# Mutating a minibinder against MraZ

The starting design was a helical minibinder of 66 residues, and modelling found no reliable way to seat it on its target, the transcriptional regulator MraZ from the Patescibacteria group. All structures and binding effects described here were computed, not measured.

Target sequence: MVKMSRVGYYLGEYKHNLTAQNRLALPKRFRFEIESAEIVLAKGDGNWIEGFAVEKWKQIVQQFLTVPFTEAEGRNLRRRVFASAMLVELDAQGRIVIPDPLLIWVGLKGKVGEEVVVLGVGDHFEIWSSAQFEAQVVRKS

Starting binder sequence: MARPRDSPEFRRLAREAERLFRRARRSRNPAARRKARKAKDFIDDPETTDADLRFYIRALRELIRQ

Predicted starting complex, target first:
């Protein structure tokens, strides 16, 4: 590990609902691991959202920048990681507003009230529609 | 549906969490102090369960070791 700071652990599967104004509550145990109110959301490799505390995002950025932009791998990685990344803030109730491009990506645009799965995956978390989670994760397991 | 906040086990866990919080808040590390205060807020949440308390106790012990 490059830095001495302890990064948090995101564990478990939580079901919440998308609420008015496209807000989603993060689990209390995930909010405990988030040091600042700032979170980076980005597209996953499939139809989910990757969520990072901003402190973890900064570490990931440093790792990505070690791949030279002069190589196709480096350019493709930078496009995927940076082009989809959006900074959001936790509100006083521990909720975030999911931006429209990411709602479209996960099939939740216009779907206030729909169930959302917030999934801990070790050093960060993922956000899934419940339907996609059942189809892609439960079915394949 | 039990009311766990009055149980002997909940009270024992809450006392342990409070002792650990008092130690963690004196940390020389500002990040550890902030995280200890955050743990205290979650411990005091009326909906906190025994399982939550065990989680926060473990977290506070880790903060004390930093």
């Amino acid at each position: 590990m490059v830095k001495m700071s302890r990064v948090g652990y995101y564990l478990g599967e939580y079901k919440h609902n998308l609420t008015a104004q496209n807000r989603l509550a993060l689990p209390k145990r995930f909010r405990f691991e988030i040091e600042s109110a700032e979170i980076v959301l980005a597209k996953g490799d499939g139809n989910w959202i990757e969520g990072f505390a901003v402190e973890k995002w900064k570490q990931i950025v440093q790792q990505f920048l070690t791949v030279p932009f002069t190589e196709a791998e480096g350019r493709n990685l930078r496009r995927r990681v940076f082009a989809s990344a959006m900074l959001v803030e936790l509100d006083a109730q521990g909720r975030i507003v999911i931006p429209d491009p990411l709602l479209i990506w996960v099939g939740l645009k216009g779907k206030v009230g729909e169930e959302v799965v917030v999934l801990g995956v070790g050093d960060h978390f993922e956000i899934w529609s419940s339907a996609q989670f059942e189809a892609q994760v439960v079915r394949k397991s | 549906m039990a009311r766990p906040r009055d149980s002997p086990e909940f009270r024992r866990l809450a006392r342990e969490a409070e002792r650990l919080f008092r130690r963690a808040r004196r940390s020389r590390n500002p990040a550890a102090r902030r995280k200890a205060r955050k743990a205290k807020d979650f411990i005091d949440d009326p909906e906190t369960t025994d399982a939550d308390l065990r989680f926060y106790i473990r977290a506070l012990r880790e903060l004390i070791r930093q």

Each round mutated the incumbent, meaning the best design so far, and was judged against it. Residues of MraZ are marked as the target's, and all others belong to the binder.

## Round 1: F42L, D45E, A51S and F55W

With F42L, D45E, A51S and F55W, predicted affinity rose greatly, and this variant became the incumbent. A defined pose emerged. On helix 2, L42 lay against target K28, R31 and F32 and made a backbone hydrogen bond to that lysine. In the following loop, E45 formed salt bridges with target K28 and R31. On helix 3, S51 hydrogen-bonded to target R29, and W55 rested against target R6, R29 and F32.

The mixture plausibly suited a surface where basic side chains surrounded an aromatic ring, although no single mutation could be credited.

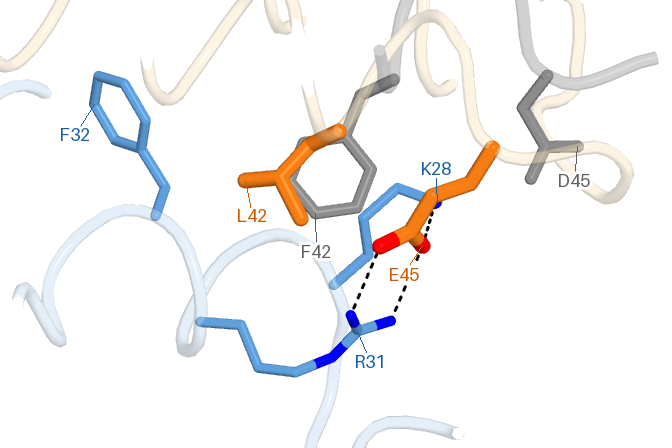
F42L and D45E beside target K28, R31 and F32, with old side chains in gray, new ones in orange and target residues in blue. Here and below, any dashes link polar atoms that lie close in one sampled model; only those that persist from model to model count as bonds in the text.

## Round 2: E62Y

The E62Y variant's predicted engagement with the target faded sharply. On helix 3, E62 had hydrogen-bonded to target S5 and the backbone of target R6 and V7, while forming a salt bridge with that arginine. Tyrosine kept only the packing against target V7, and neighbouring R58, A59 and L63 lost contacts too. A bulky, neutral ring apparently could not replace the carboxylate.

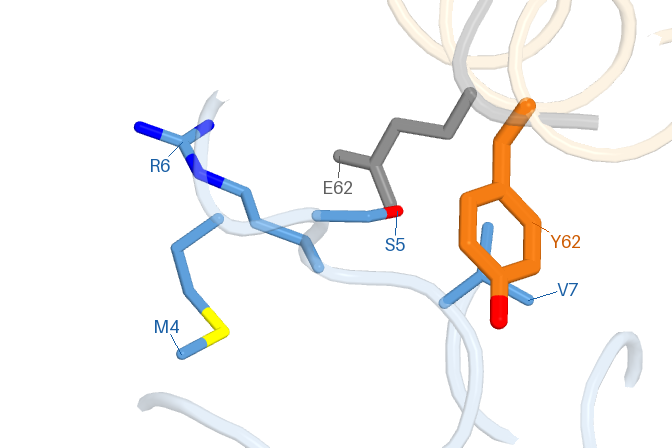
E62Y beside target M4, S5, R6 and V7.

## Round 3: R58E

Once the binder acquired R58E, the complex was predicted to be more stable, and the mutation was carried forward. R58, on helix 3, had held a positive charge close to target R6. Glutamate still touched that residue but formed no salt bridge, so the benefit probably came from relieving repulsion.

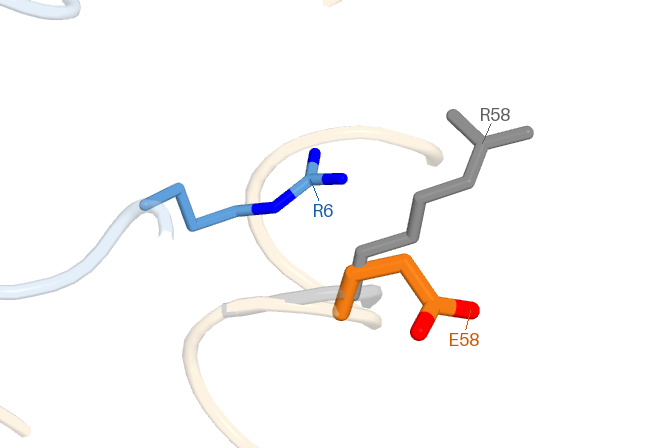
R58E beside target R6.

## Round 4: A39F, S51E, E58W and E62Y

The set A39F, S51E, E58W and E62Y was flagged for a large predicted loss of affinity. No dependable pose remained. Previously, A39 had touched target F32, S51 had hydrogen-bonded to target R29, and both glutamates had met target R6. E62Y had already been damaging alone, so this round said little about its companions.

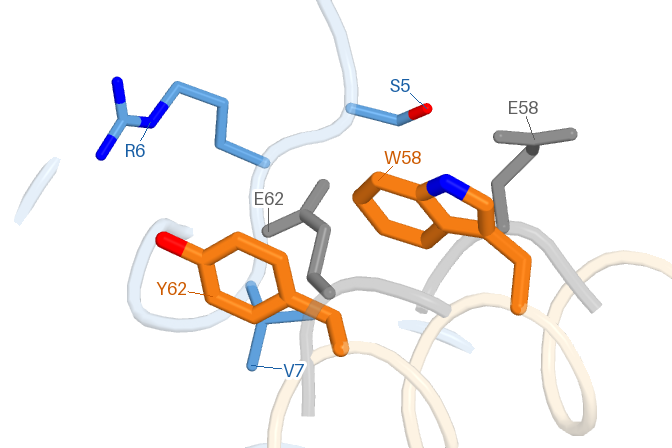
E62Y and E58W with target S5, R6 and V7.

## Round 5: A59Y

For A59Y, the computed call was worse binding. The helix 3 alanine had fitted against target R6 and F32. Tyrosine kept both and reached target V7, while W55 picked up target L11. On helix 2, however, K35 lost its hold on target F32 and E33. The larger ring may have bought its extra packing at the neighbouring helix's expense.

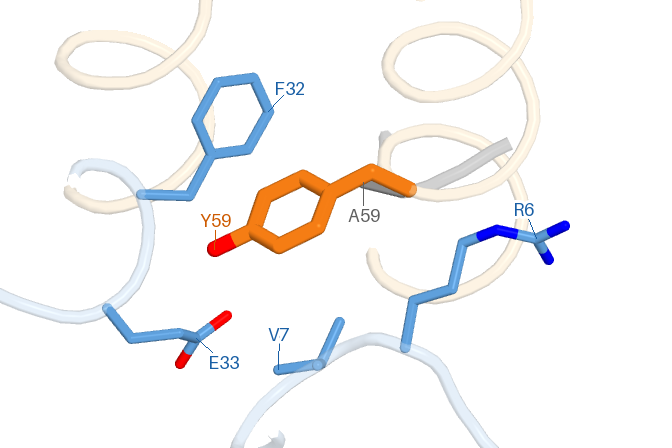
A59Y with target R6, V7, F32 and E33.

## Round 6: K35I

This round examined K35I, which greatly diminished predicted binding. Lysine had lain against target F32, hydrogen-bonded to its backbone and formed a salt bridge with target E33. With isoleucine, the binder could not be placed reliably. Its branched hydrocarbon side chain could supply neither polar interaction, which probably explained part of the loss.

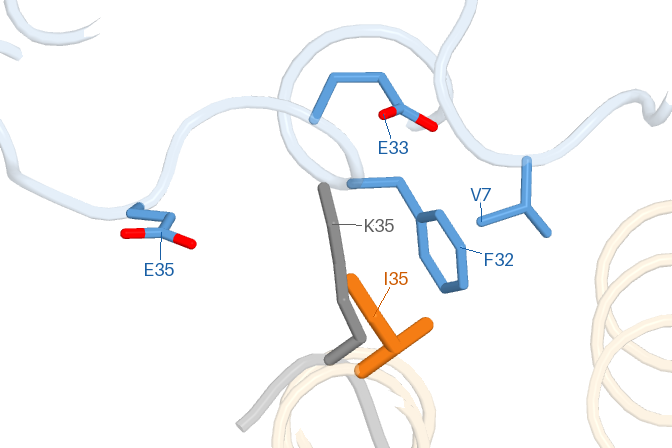
K35I with target V7, F32, E33 and E35.

## Round 7: E62Q

With E62Q, affinity was expected to decrease. Glutamine, similar in shape to glutamate but neutral, preserved the hydrogen bonds to target S5 and the backbone of target R6 and V7. The salt bridge to target R6 disappeared, as did polar links from E47 and T48 to target K28. The milder penalty compared with tyrosine suggested that both charge and hydrogen bonding mattered here.

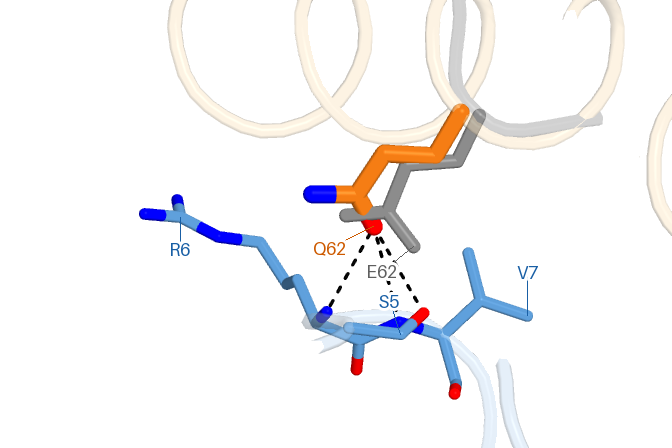
E62Q beside target S5, R6 and V7.

## Round 8: K38L, E45D, D52E and E62R

In the variant carrying K38L, E45D, D52E and E62R, modelled engagement fell steeply. The pose shifted: L38 lay against target K28, R31 and F32, D45 paired with target R29, and E52 paired with target R6 and R29.

Against those new contacts, R62 found no lasting partner, R34 lost its salt bridge to target E35, and K35 exchanged target E33 for target E35. The charge reversal at position 62 was a reasonable suspect, though this round did not isolate it.

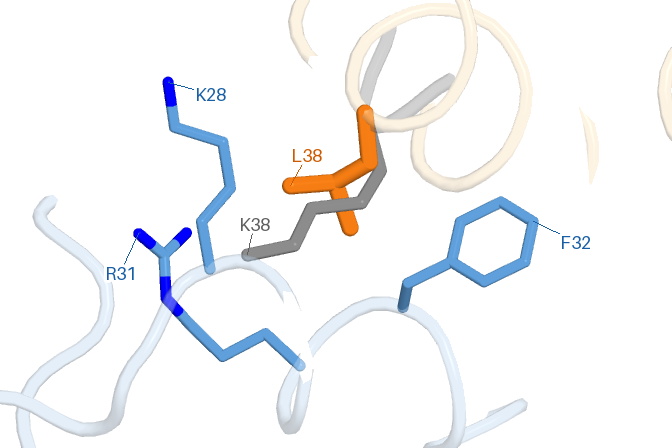
K38L with target K28, R31 and F32, the old binder superimposed on the new pose.

## Round 9: K35L, L42F, E47D and E62R

Given K35L, L42F, E47D and E62R, the complex was predicted to be far less stable. The binder had no settled position. The mutations removed the charges that had paired with target E33 and R6, enlarged the side chain lying against target K28, R31 and F32, and shortened a loop acid that had reached target K28 and R31. Any of these could have contributed.

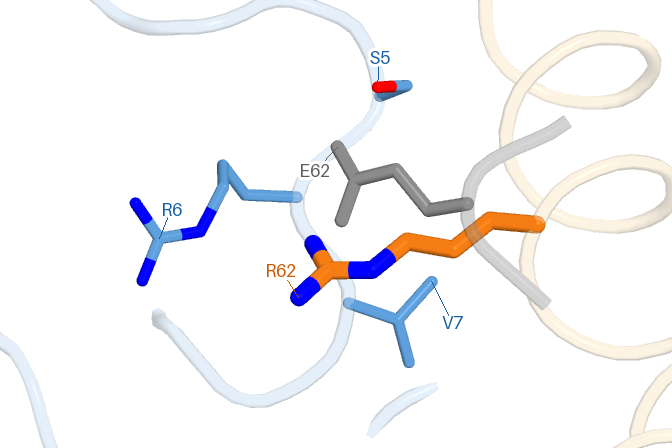
E62R with target S5, R6 and V7.

## Round 10: E62R

E62R alone was flagged for a large drop in predicted affinity. Arginine still hydrogen-bonded to target S5 and touched target V7, but the backbone hydrogen bonds and the salt bridge were gone. E58 and A59 also parted from target R6. Backbone NH groups need a hydrogen-bond acceptor, and arginine offers donors and a positive charge, a likely mismatch for this target loop.

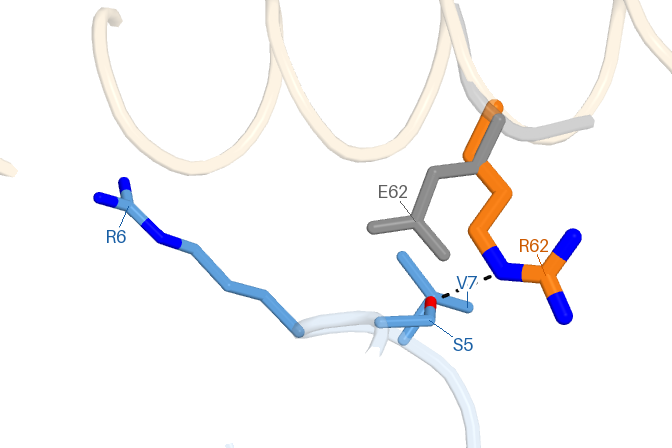
E62R beside target S5, R6 and V7.

## Round 11: R34L, L42K, E47Q and E58L

For R34L, L42K, E47Q and E58L, the computed call was much worse binding. No convincing pose was found. R34 had paired with target E35, E47 had paired with target K28 and R31, and E58 had touched target R6. Removing two acids while placing lysine where L42 had met basic residues probably spoiled the charge match, though the individual effects were unresolved.

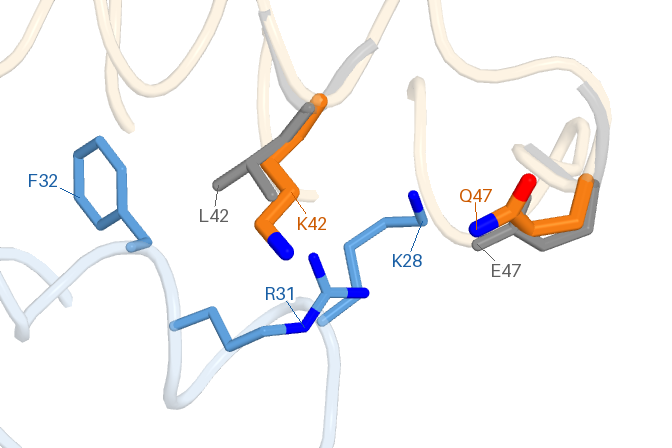
L42K and E47Q with target K28, R31 and F32, the variant superimposed on the earlier pose.

## Round 12: K38R, E47R, A59K and E62T

Here K38R, E47R, A59K and E62T were examined, and predicted binding was greatly diminished. R38 added hydrogen bonds to the backbone of target R31 and F32. But R47 only grazed target K28, K59 touched target F32 without reaching target R6, and T62 made no persistent contact. The extra hydrogen bonds seemingly could not offset lost salt bridges and added positive charge facing a basic surface.

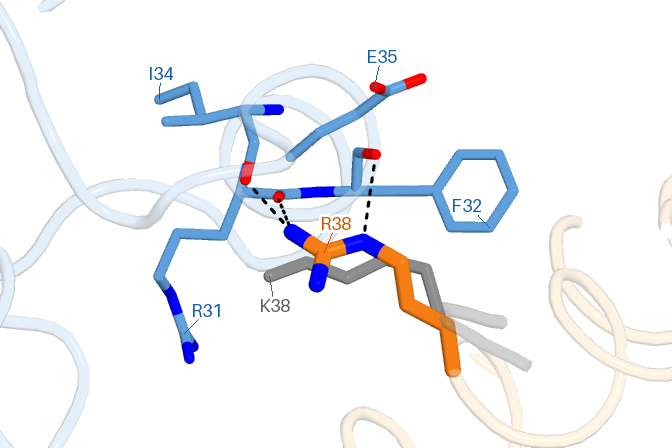
K38R beside target R31, F32, I34 and E35.

## Round 13: K38Q, E47D, Y56E and E58Q

With K38Q, E47D, Y56E and E58Q, affinity was expected to fall a long way. The binder's placement became uncertain. Y56 had rested against target K28 and F32, so replacing its ring with a charge may have been costly. The other mutations also altered residues that had touched the target, leaving the cause open.

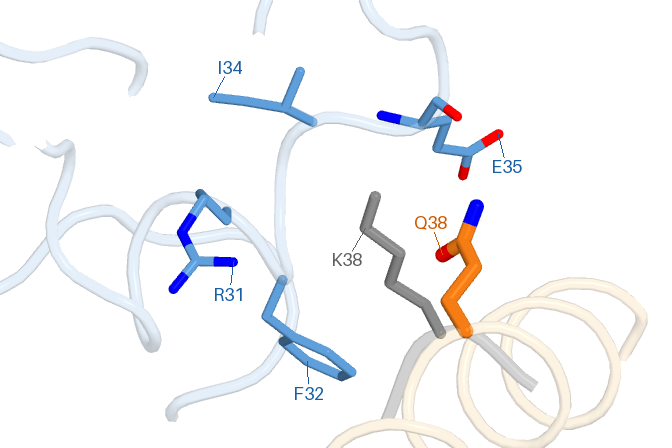
K38Q with target R31, F32, I34 and E35, the variant overlaid on the earlier pose.

## Round 14: Q66M

The Q66M variant's predicted engagement remained about steady, and the round 3 incumbent stayed. The terminal glutamine had only brushed target V7, and methionine found no stable contact. K35 gained contacts with target V7 and E35 without evident benefit. The end of the chain appeared to contribute little.

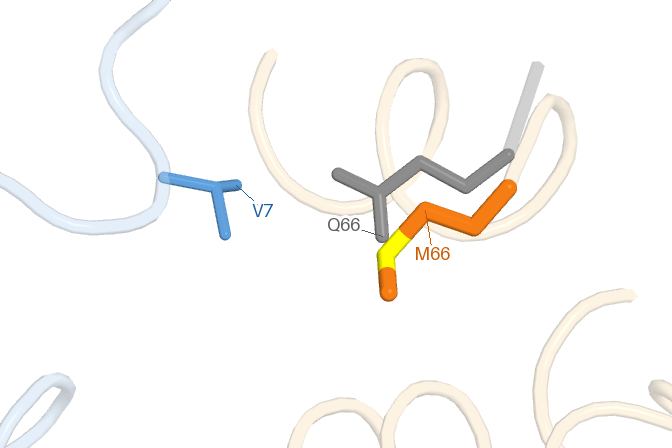
Q66M with target V7.

## Round 15: K35A, D52E, W55R and E62R

Once the binder acquired K35A, D52E, W55R and E62R, the modelled complex was far less stable. It lacked a trustworthy pose. The original residues had provided salt bridges to target E33, R29 and R6, along with tryptophan's broad packing surface. E62R had caused a large loss by itself, so the others could not be judged separately.

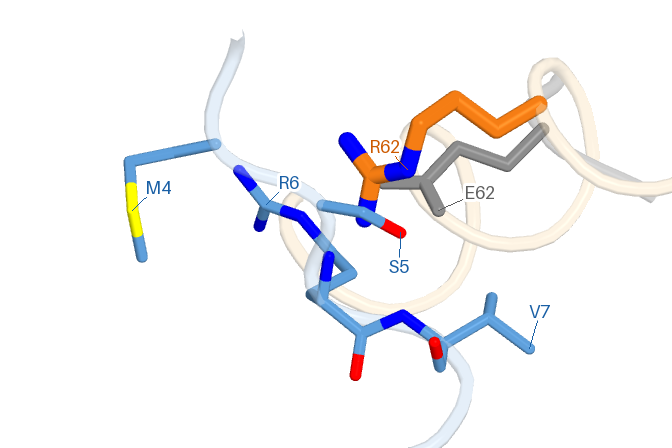
E62R with target M4, S5, R6 and V7, the variant overlaid on the earlier pose.

## Round 16: Y56F

Y56F was flagged for a predicted affinity gain, and the variant became the incumbent. Removing the hydroxyl cost a hydrogen bond to the backbone of target K28, while the helix 3 ring stayed against target K28 and F32. The contacts alone did not explain the improvement. One possibility was that the hydrogen bond had not repaid the cost of stripping water from the hydroxyl.

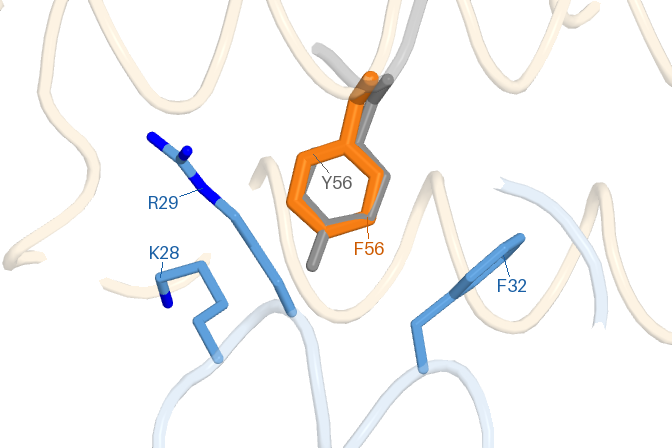
Y56F beside target K28, R29 and F32.

## Round 17: A39Q

For A39Q, the computed call was much worse binding. The helix 2 alanine had nestled against target F32. Glutamine held no consistent target contact, and K38 also lost its packing against that ring, although L63 gained some. The space probably suited a methyl group better than a long polar side chain.

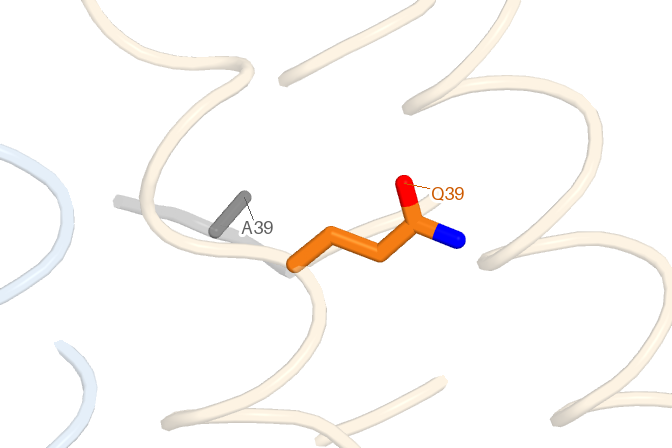
A39Q, with the old binder superimposed on the new pose.

## Round 18: K35L

This round examined K35L, which diminished predicted binding. Leucine still lay against target F32 but gave up the hydrogen bond to its backbone and the salt bridge with target E33. Elsewhere, K38 gained a hydrogen bond to the backbone of target R31, and R65 approached the like charge of target K3.

The loss was smaller than with isoleucine, though the incumbents differed. Both results suggested that hydrocarbon alone could not replace lysine's charged tip.

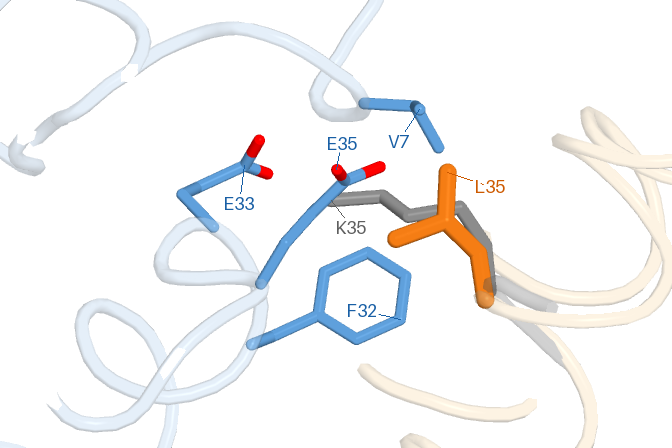
K35L with target V7, F32, E33 and E35.

## Round 19: W55R

With W55R, predicted affinity decreased sharply. Tryptophan had spread across target R6, R29 and F32, whereas the arginine variant had no well-defined pose. The mutation probably hurt twice, removing a broad aromatic surface and putting a positive charge beside two target arginines.

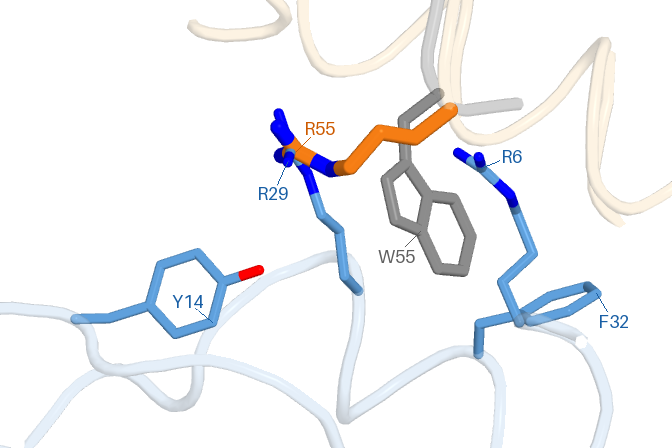
W55R with target R6, Y14, R29 and F32, the variant overlaid on the earlier pose.

## The resulting design

The best design came from round 16 and carried F42L, D45E, A51S, F55W, Y56F and R58E. It was predicted to bind far better than the starting design, with a confidently modelled interface.

Final binder sequence: MARPRDSPEFRRLAREAERLFRRARRSRNPAARRKARKAKDLIDEPETTDSDLRWFIEALRELIRQ

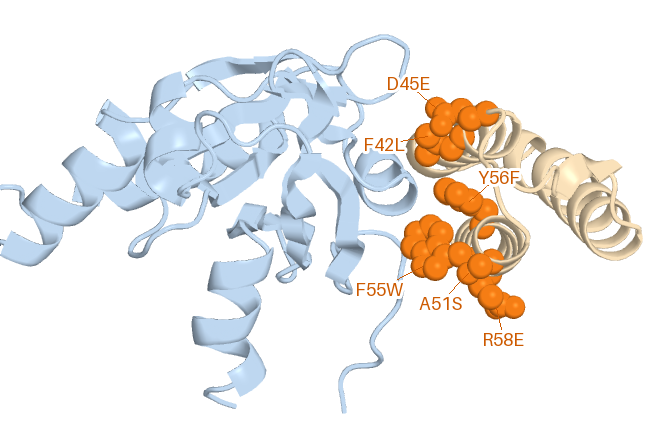
The whole final complex, with the target in pale blue, the binder in pale orange and side chains that differ from the start as orange spheres.

## What MraZ wants from a binder

The predictions favored nonpolar packing around target F32, supplied by A39 and L42 on helix 2 and W55, F56 and A59 on helix 3, with help from K35 and K38. Alanine beat the larger residues tried at positions 39 and 59, tryptophan beat arginine at 55, and phenylalanine beat tyrosine at 56.

Around that patch, they favored matched charges. Glutamate was the preferred residue at 62, where it engaged the target loop from S5 to V7, and it improved on arginine at 58, beside target R6. Lysine at 35 served target E33. The pairings of E45 with target K28 and R31, D52 with target R29, and R34 with target E35 fitted the same pattern, though none was tested alone. T48 and S51 added hydrogen bonds to target K28 and R29, respectively.

The predictions argued against positive charge near target R6, extra bulk at the two alanine positions, and uncharged replacements for K35 or E62.